The target is a DUF3489 domain-containing protein with the sequence: MPPRNPTQDELLALLDKLPCGGTAQELVTGLACSGTKLKQLLVPLIVAGEVFSEPIRHPATGKPTNVFKRKRND

The starting nanobody, numbered sequentially along its chain, is: EVQLVESGGGLVQAGGSLGLSCSASGLISDFIDRGWYRQAPGKQREFVARINLNGRIYYADTVKGRFTISRDNAKNTVYLQMNSLKPEDTAVYYCSSLDYDLRVYWGQGTLVTVSS

Predicted complex (target, then binder):
């Protein structure tokens, strides 16, 4: 069962539905794609400033993790 | 593994300046995003400044015009120059970095205390 091949526009549309952002695992699940495909879509958007990575401490584990959000005023 | 180490914290009087640095060590990959966060006692950690791989820079509104983020890629180091410091800037300052595998790294933090 091959993963889907979503576009950057589909990723941005998903992020628009996630005001608190999503982890990489949540985005992989929402787009039904591979982690490799997600990185291919996300990295250029982060570098371009269209998507932010926000480092957080995971509430359940305390370990460092990050959420990805569409551009905002910070 | 990759380790981030902050330095440069200390006690400074209001209106003063202080420079922070954050060095990365270990098995190094390029970082696509590097930044500074701070946490005052009893408050949530807040964003301070970020620099992306392309050199794009973002600041929190509360520090714009007073703080400057920069980097030296040859030394794997990111800097935060803090000018016109206020008592409200008192916090533990943390650096963070994001690599191409979307892994996030944090430093241990460095304390900055601004007295009135």

All structures and binding outcomes below are computational predictions, and none comes from measurement.

For the design with N54G and L98I, we expect weaker binding than for the parent, meaning the best design so far. Binder Asn54 in CDR2 originally rests against target Val47, while Leu98 in CDR3 meets target Ile46 and Phe68. Isoleucine branches closer to the backbone than leucine and may fit this hydrophobic patch less well. The new complex cannot be modelled reliably, however, so neither substitution can be singled out.

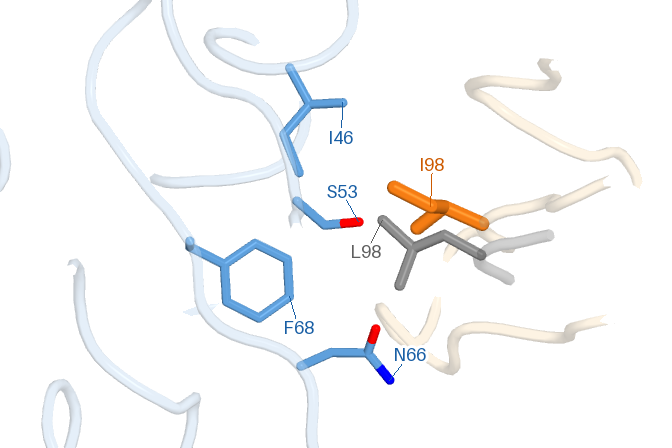
L98I is shown with target Ile46 and Phe68, with the old side chain in gray, the new one in orange and target residues in blue. Each close-up shows one of several predicted models, with close polar atoms joined by dashes; some don't hold up in repeat predictions, and the text doesn't count them.

If L53I, R56W, Y59H and D101F are introduced, the parent is predicted to remain the better binder. Phenylalanine cannot keep the salt bridge from CDR3 Asp101 to target Lys39. The CDR2 changes also put at risk the contact of Leu53 with target Val47 and the hydrogen bond from Arg56 to the target Ala48 backbone, whereas binder Tyr59 has no stable contact to lose. Lost polar pairing is a plausible cause, although the new binding geometry is uncertain.

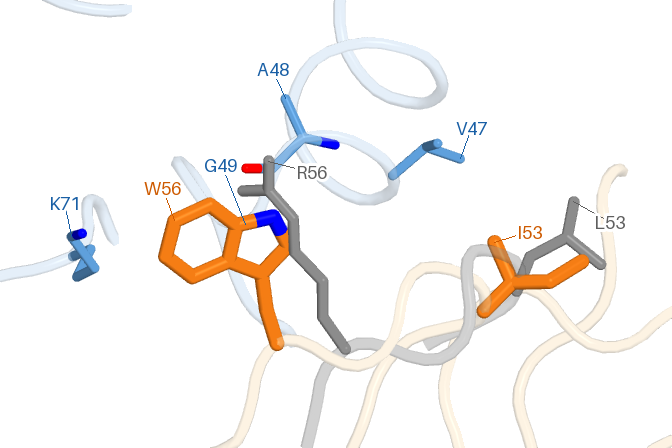
R56W and L53I are shown with target Val47, Ala48, Gly49 and Lys71.

Y58R yields a design predicted to grip the target about as firmly as the parent. In CDR2, Tyr58 only grazes target Ala48, Gly49 and Phe52, and the arginine forms a salt bridge with target Asp74. A charge pair at the end of the target chain may gain little over interactions with water. The substitution is not kept.

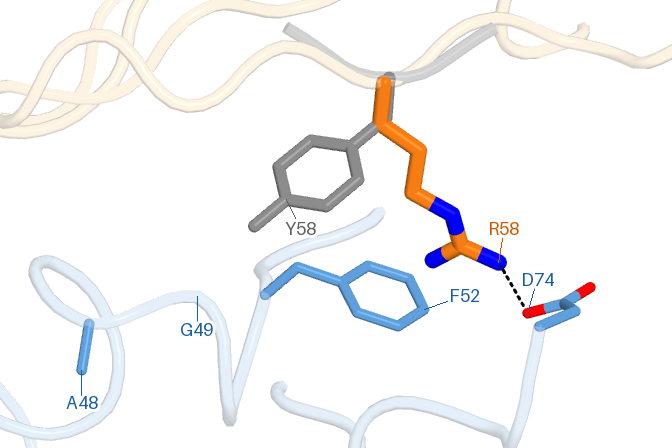
Y58R is shown with target Gly49, Phe52 and Asp74.

Here R50K and L102F are examined, and predicted binding is essentially unaffected. Lys50 in CDR2 keeps the arginine's contact with target Phe52 and adds hydrogen bonds to the backbone and side chain of target Ser53. Phe102 in CDR3 retains the leucine's contacts with target Lys39, Leu42 and Phe68 and also reaches Val43, while binder Tyr58 settles against target Lys71. The contacts do not explain why these additions bring no net gain, and the parent is retained.

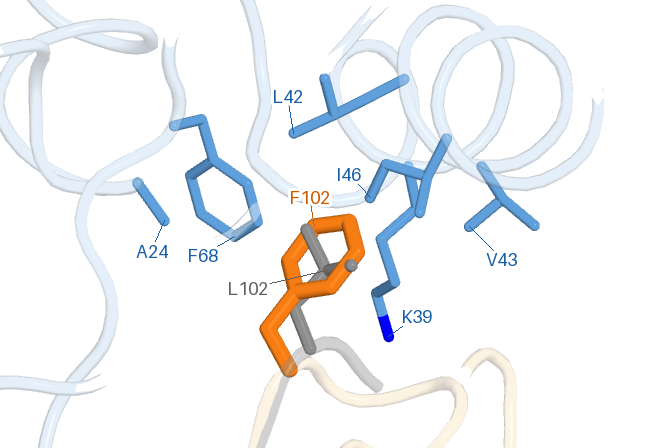
L102F is shown with target Lys39, Leu42, Val43 and Phe68.

With Y58N and L98F, we expect binding to be weaker than the parent's. No dependable complex emerges, so only the old contacts offer guidance. Binder Tyr58 is peripheral and has already tolerated arginine, whereas Leu98 lies against target Ile46 and Phe68. Crowding by a larger, rigid ring at position 98 is therefore the likelier explanation.

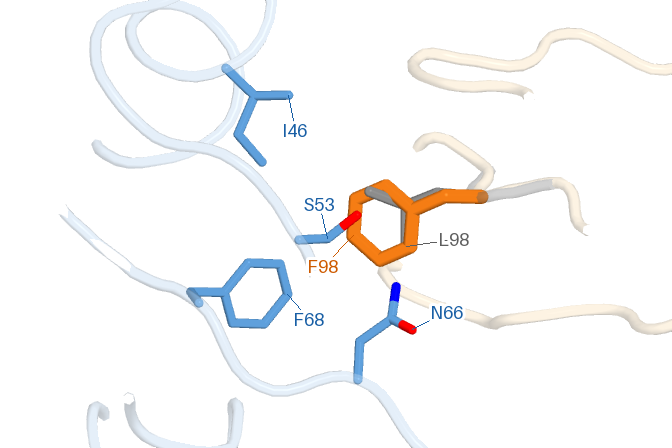
L98F is shown with target Ile46, Ser53, Asn66 and Phe68.

If N54I, R56W, Y59K and L98S are made together, the parent is expected to bind better. A small, polar serine is a poor replacement for leucine against target Ile46 and Phe68. The CDR2 substitutions also alter the side chains that meet target Val47 and the Ala48 backbone, along with the noncontacting binder position 59. The design cannot be placed on the target with confidence, and several changes may contribute.

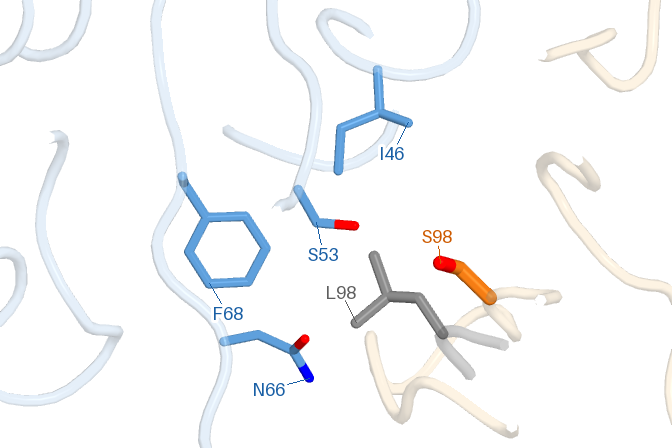
L98S is shown with target Ile46 and Phe68.

I32L, L53D, Y58F and Y100H yield a design predicted to hold the target less firmly than the parent. Three of the original residues cover a hydrophobic helix face: CDR1 Ile32 meets target Val43 and Ile46, CDR2 Leu53 meets target Val47, and CDR3 Tyr100 meets target Val43. Placing a charged aspartate against valine probably costs more than removing the hydroxyl of the peripheral binder Tyr58, but the new contacts are unresolved.

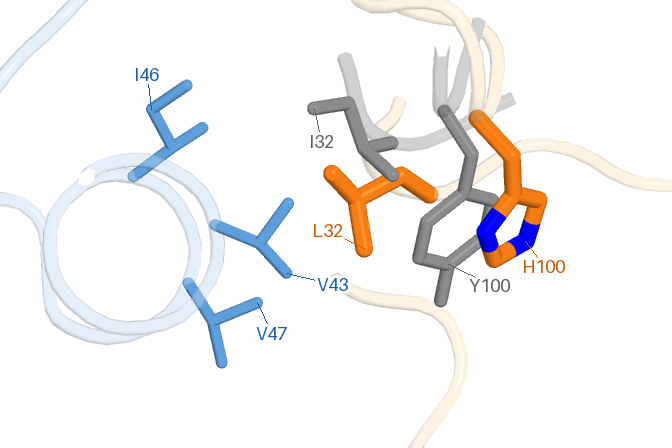
I32L and Y100H are shown with target Val43, Ile46 and Val47.

Here R50F, Y58F, Y59P and S96Q are examined, and predicted binding is diminished. In the parent, Arg50 and Ser96 lie against a target strand, at Phe52 and Pro55 respectively, while the two tyrosines make little contact. Glutamine may be too long for the serine's space, and proline could distort the binder's own strand even without touching the target. No reliable model of the complex distinguishes these possibilities.

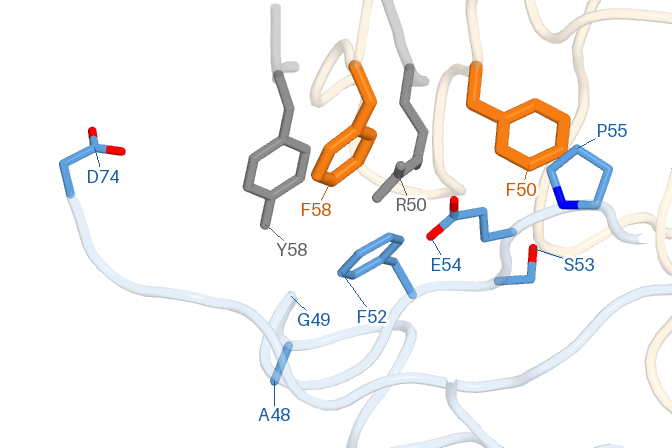
R50F and Y58F are shown with target Gly49, Phe52, Ser53 and Pro55.

For the design with I32A, N52R, D101N and L102I, we expect far weaker binding than for the parent. Alanine shortens the side chain facing target Val43 and Ile46, and arginine replaces an asparagine that hydrogen-bonds to the Ile46 backbone. In CDR3, Asn101 lacks the charge that pairs with target Lys39, and Ile102 changes the shape presented to target Leu42 and Phe68. The binding geometry is uncertain, but disturbing all three loops at once could account for the large loss.

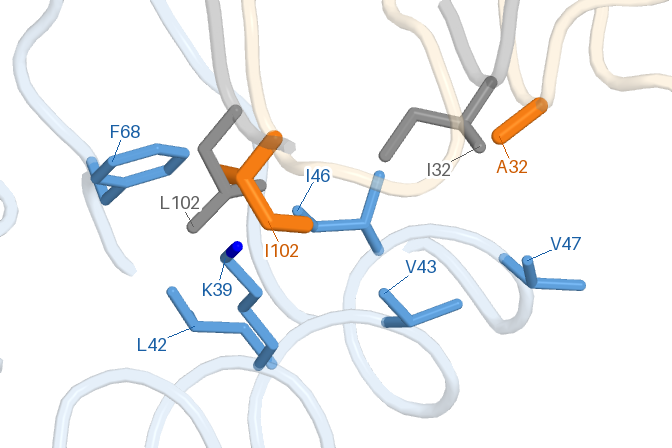
L102I and I32A are shown with target Lys39, Leu42, Val43, Ile46 and Phe68.

If R34M, I57T, Y58T and V104I are introduced, the design is predicted to roughly match the parent. Binder positions 34 and 57 make no persistent contact before or after, and Thr58 gives up the tyrosine's marginal ones. In CDR3, Val104 touches target Pro55, Pro64, Thr65 and Asn66, whereas isoleucine keeps only Pro55. The hydrogen bond from binder Asn52 to target Ile46 also disappears. These contacts appear dispensable here, and the parent is unchanged.

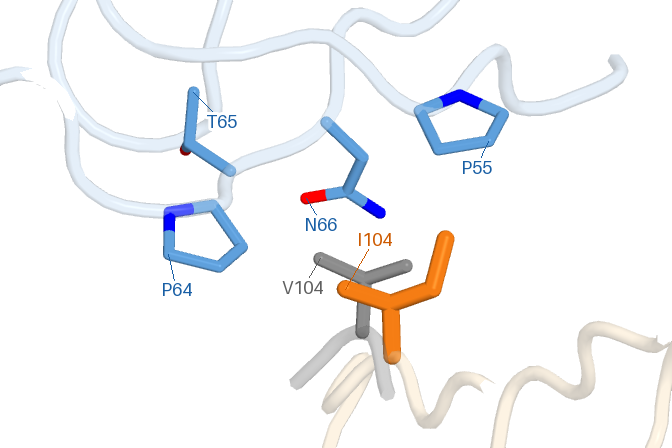
V104I is shown with target Pro55, Pro64, Thr65 and Asn66.

Y58F and Y59S yield a design whose predicted grip is similar to the parent's. Binder Phe58 rests against target Gly49, which the tyrosine only brushes, and position 59 still has no lasting contact. Binder Asn52 again loses its bond to the target Ile46 backbone. Small changes at this edge may cancel or simply matter little, and neither substitution is carried forward.

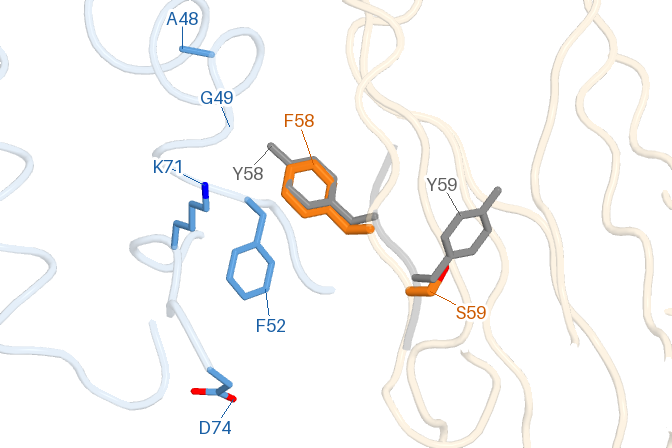
Y58F and Y59S are shown with target Ala48, Gly49, Phe52 and Lys71.

Here D33E is examined, and predicted binding is enhanced. Asp33 in CDR1 contacts only target Ile46. Glutamate keeps that contact, adds one with target Phe52, and hydrogen-bonds to both the backbone and side chain of target Ser53. Because the charge is unchanged, the gain probably comes from reach, with one extra methylene bringing the carboxylate to the target strand. This design becomes the parent.

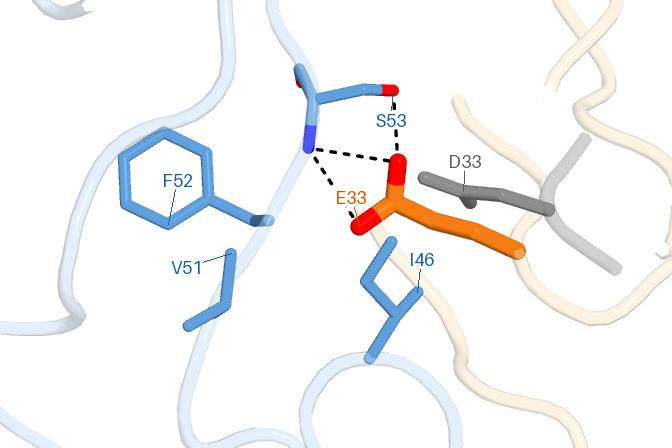
D33E is shown with target Ile46, Phe52 and Ser53.

With I32L, E33D, R56Y and L98I, we expect binding to be far weaker than the parent's. Returning to aspartate probably forfeits the bonds to target Ser53. The swaps between leucine and isoleucine preserve hydrophobicity but change the shapes facing target Val43, Ile46 and Val47. Binder Arg56 sits near the similarly charged target Lys71 in this parent, yet any relief from replacing it seems outweighed. These are inferences from the parent, since the new complex is poorly defined.

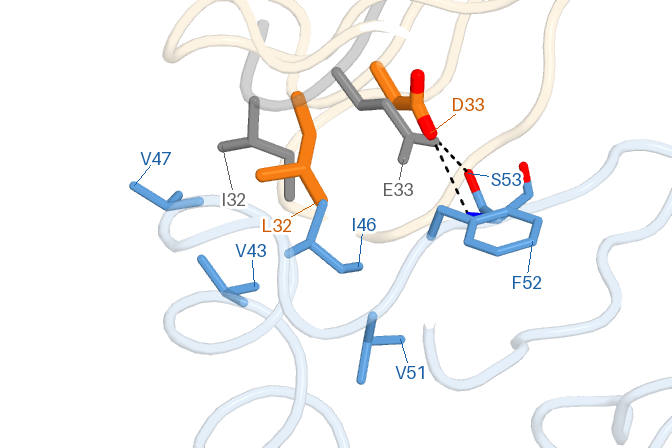
E33D and I32L are shown with target Val43, Ile46, Val47, Phe52 and Ser53.

If N52S and Y100R are made, the design is predicted to outperform the parent. Binder Asn52 only skims target residues 46 to 49, whereas the smaller serine hydrogen-bonds to the Val47 backbone. Nearby, binder Asn54 now bonds to that backbone through its own main chain instead of its side chain, and binder Tyr58 gains a bond to the target Gly49 backbone. Arg100 trades the tyrosine's packing against target Val43 for glancing contacts. Better seating of CDR2 at the helix end is the likelier cause, although the substitutions are not separated. Both are carried forward.

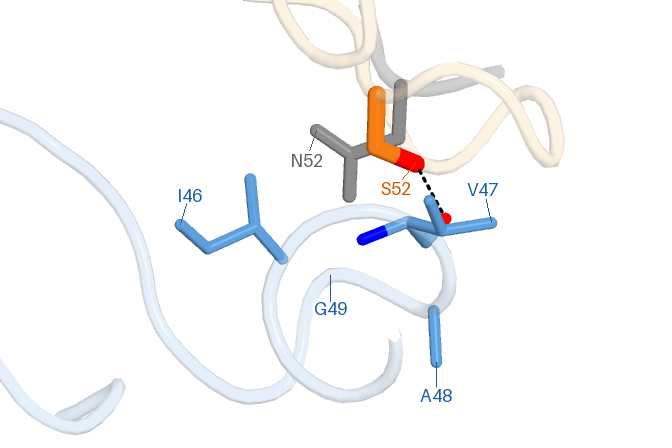
N52S is shown with target Ile46, Val47, Ala48 and Gly49.

N54S and V104E yield a design expected to hold the target about as firmly as the parent. Binder Ser54 keeps the main-chain bond to target Val47 and adds another to its backbone, but loses the asparagine's packing against Val47 and Ala48. Binder Glu104 lies against and hydrogen-bonds to target Asn66, which valine scarcely reaches, while binder Glu33 loses its bond to the target Ser53 side chain. Gains and losses may balance, and the parent is retained.

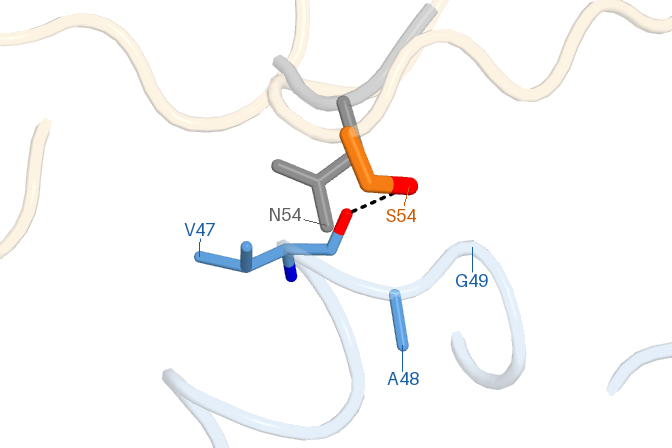
N54S is shown with target Val47, Ala48 and Gly49.

Here L53Y, I57T, Y58D and V104E are examined, and predicted binding is enhanced. Binder Tyr53 covers target Val47 as leucine does, and Thr57 makes a backbone hydrogen bond to target Lys71 from a previously noncontacting position. Binder Asp58 loses the tyrosine's bond to target Gly49 and only grazes Lys71, although its negative charge may suit that neighbor. Binder Glu104 again bonds to target Asn66. Since V104E brings no net gain alongside N54S, the CDR2 changes may contribute, but none is isolated. All four pass into the parent.

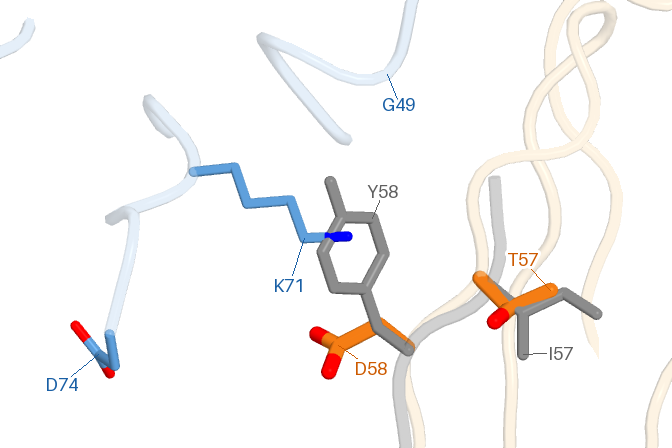
Y58D and I57T are shown with target Gly49, Lys71 and Asp74.

For the design with R50M, N54I, R56Y and E104L, we expect far weaker binding than for the parent. Binder Met50 hardly reaches target Phe52, against which the arginine rests. Binder Ile54 still touches target Val47 and Ala48 but lacks the main-chain bond, and Leu104 touches target Pro55 and Asn66 without the glutamate's hydrogen bond. Binder Tyr56 keeps contact with target Gly49 and replaces a like-charge approach to Lys71 with packing, yet Thr57 loses its bond to that lysine. Nonpolar contact apparently fails to repay these losses, and the design is set aside.

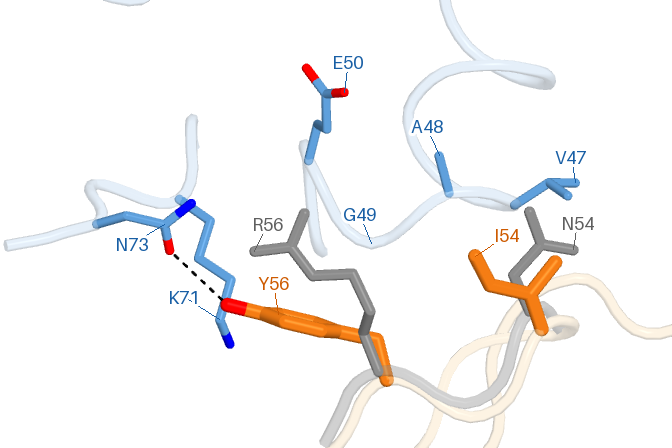
R56Y and N54I are shown with target Val47, Ala48, Gly49 and Lys71.

If R50K and L98F are introduced, the parent is predicted to be much the better binder. Its Arg50 contacts target Phe52 and its Leu98 contacts target Ile46, while the replacements cannot be positioned reliably. Lys50 is tolerated alongside L102F in an earlier design, whereas both designs containing Phe98 fare worse. This points to a poor fit of the ring beside target Ile46, without proving it.

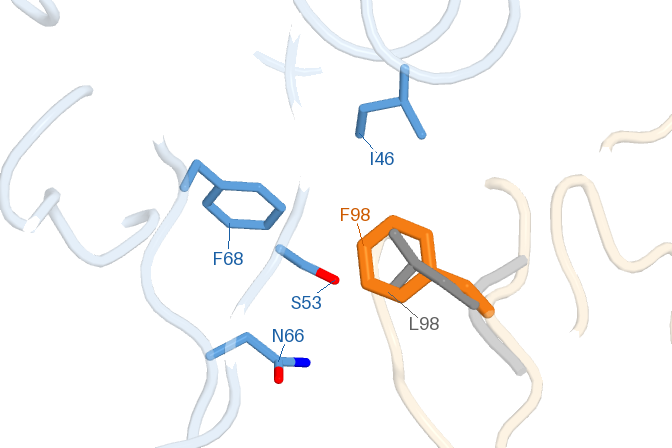
L98F is shown with target Ile46, Ser53, Asn66 and Phe68.

The best design overall carries D33E, N52S, L53Y, I57T, Y58D, Y100R and V104E. Its interface is modelled with confidence, and it is predicted to bind far better than the starting nanobody. Its sequence is: EVQLVESGGGLVQAGGSLGLSCSASGLISDFIERGWYRQAPGKQREFVARISYNGRTDYADTVKGRFTISRDNAKNTVYLQMNSLKPEDTAVYYCSSLDRDLREYWGQGTLVTVSS

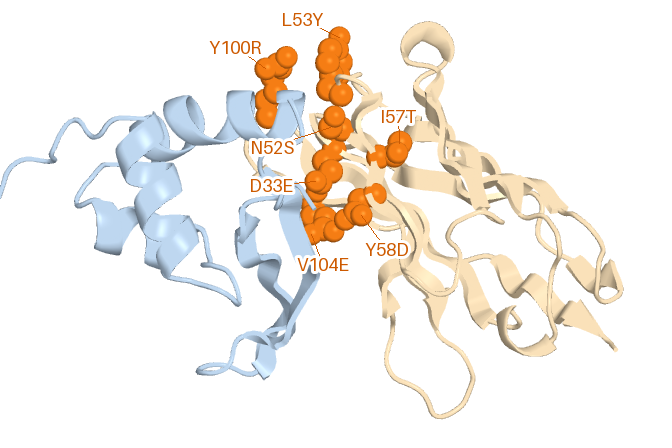
The final complex is shown with the target in pale blue, the binder in pale orange and side chains that differ from the start as orange spheres.

The predictions favor a binder that covers the target's hydrophobic helix face and surrounds it with well-placed hydrogen bonds. Binder Ile32, Leu98 and Leu102, with leucine or tyrosine at position 53, cover target Leu42, Val43, Ile46, Val47 and Phe68. Binder Arg50 rests on target Phe52, and framework Tyr37 and Trp106 meet target Pro55. The clearest single preference is glutamate at binder position 33, long enough to reach target Ser53. With support only from combined substitutions, the predictions also favor small polar residues at binder positions 52 and 54 beside the target Val47 backbone, Thr57 near target Lys71, Asp101 opposite target Lys39, and Glu104 beside target Asn66. Binder position 58 accepts varied side chains.

The predictions disfavor shortening Glu33 and exchanging several polar contacts for hydrophobic bulk. They also argue for leaving binder Ile32 and Leu98 intact: although neither is changed alone, every design that replaces one, even with its isomer, is predicted to bind less well.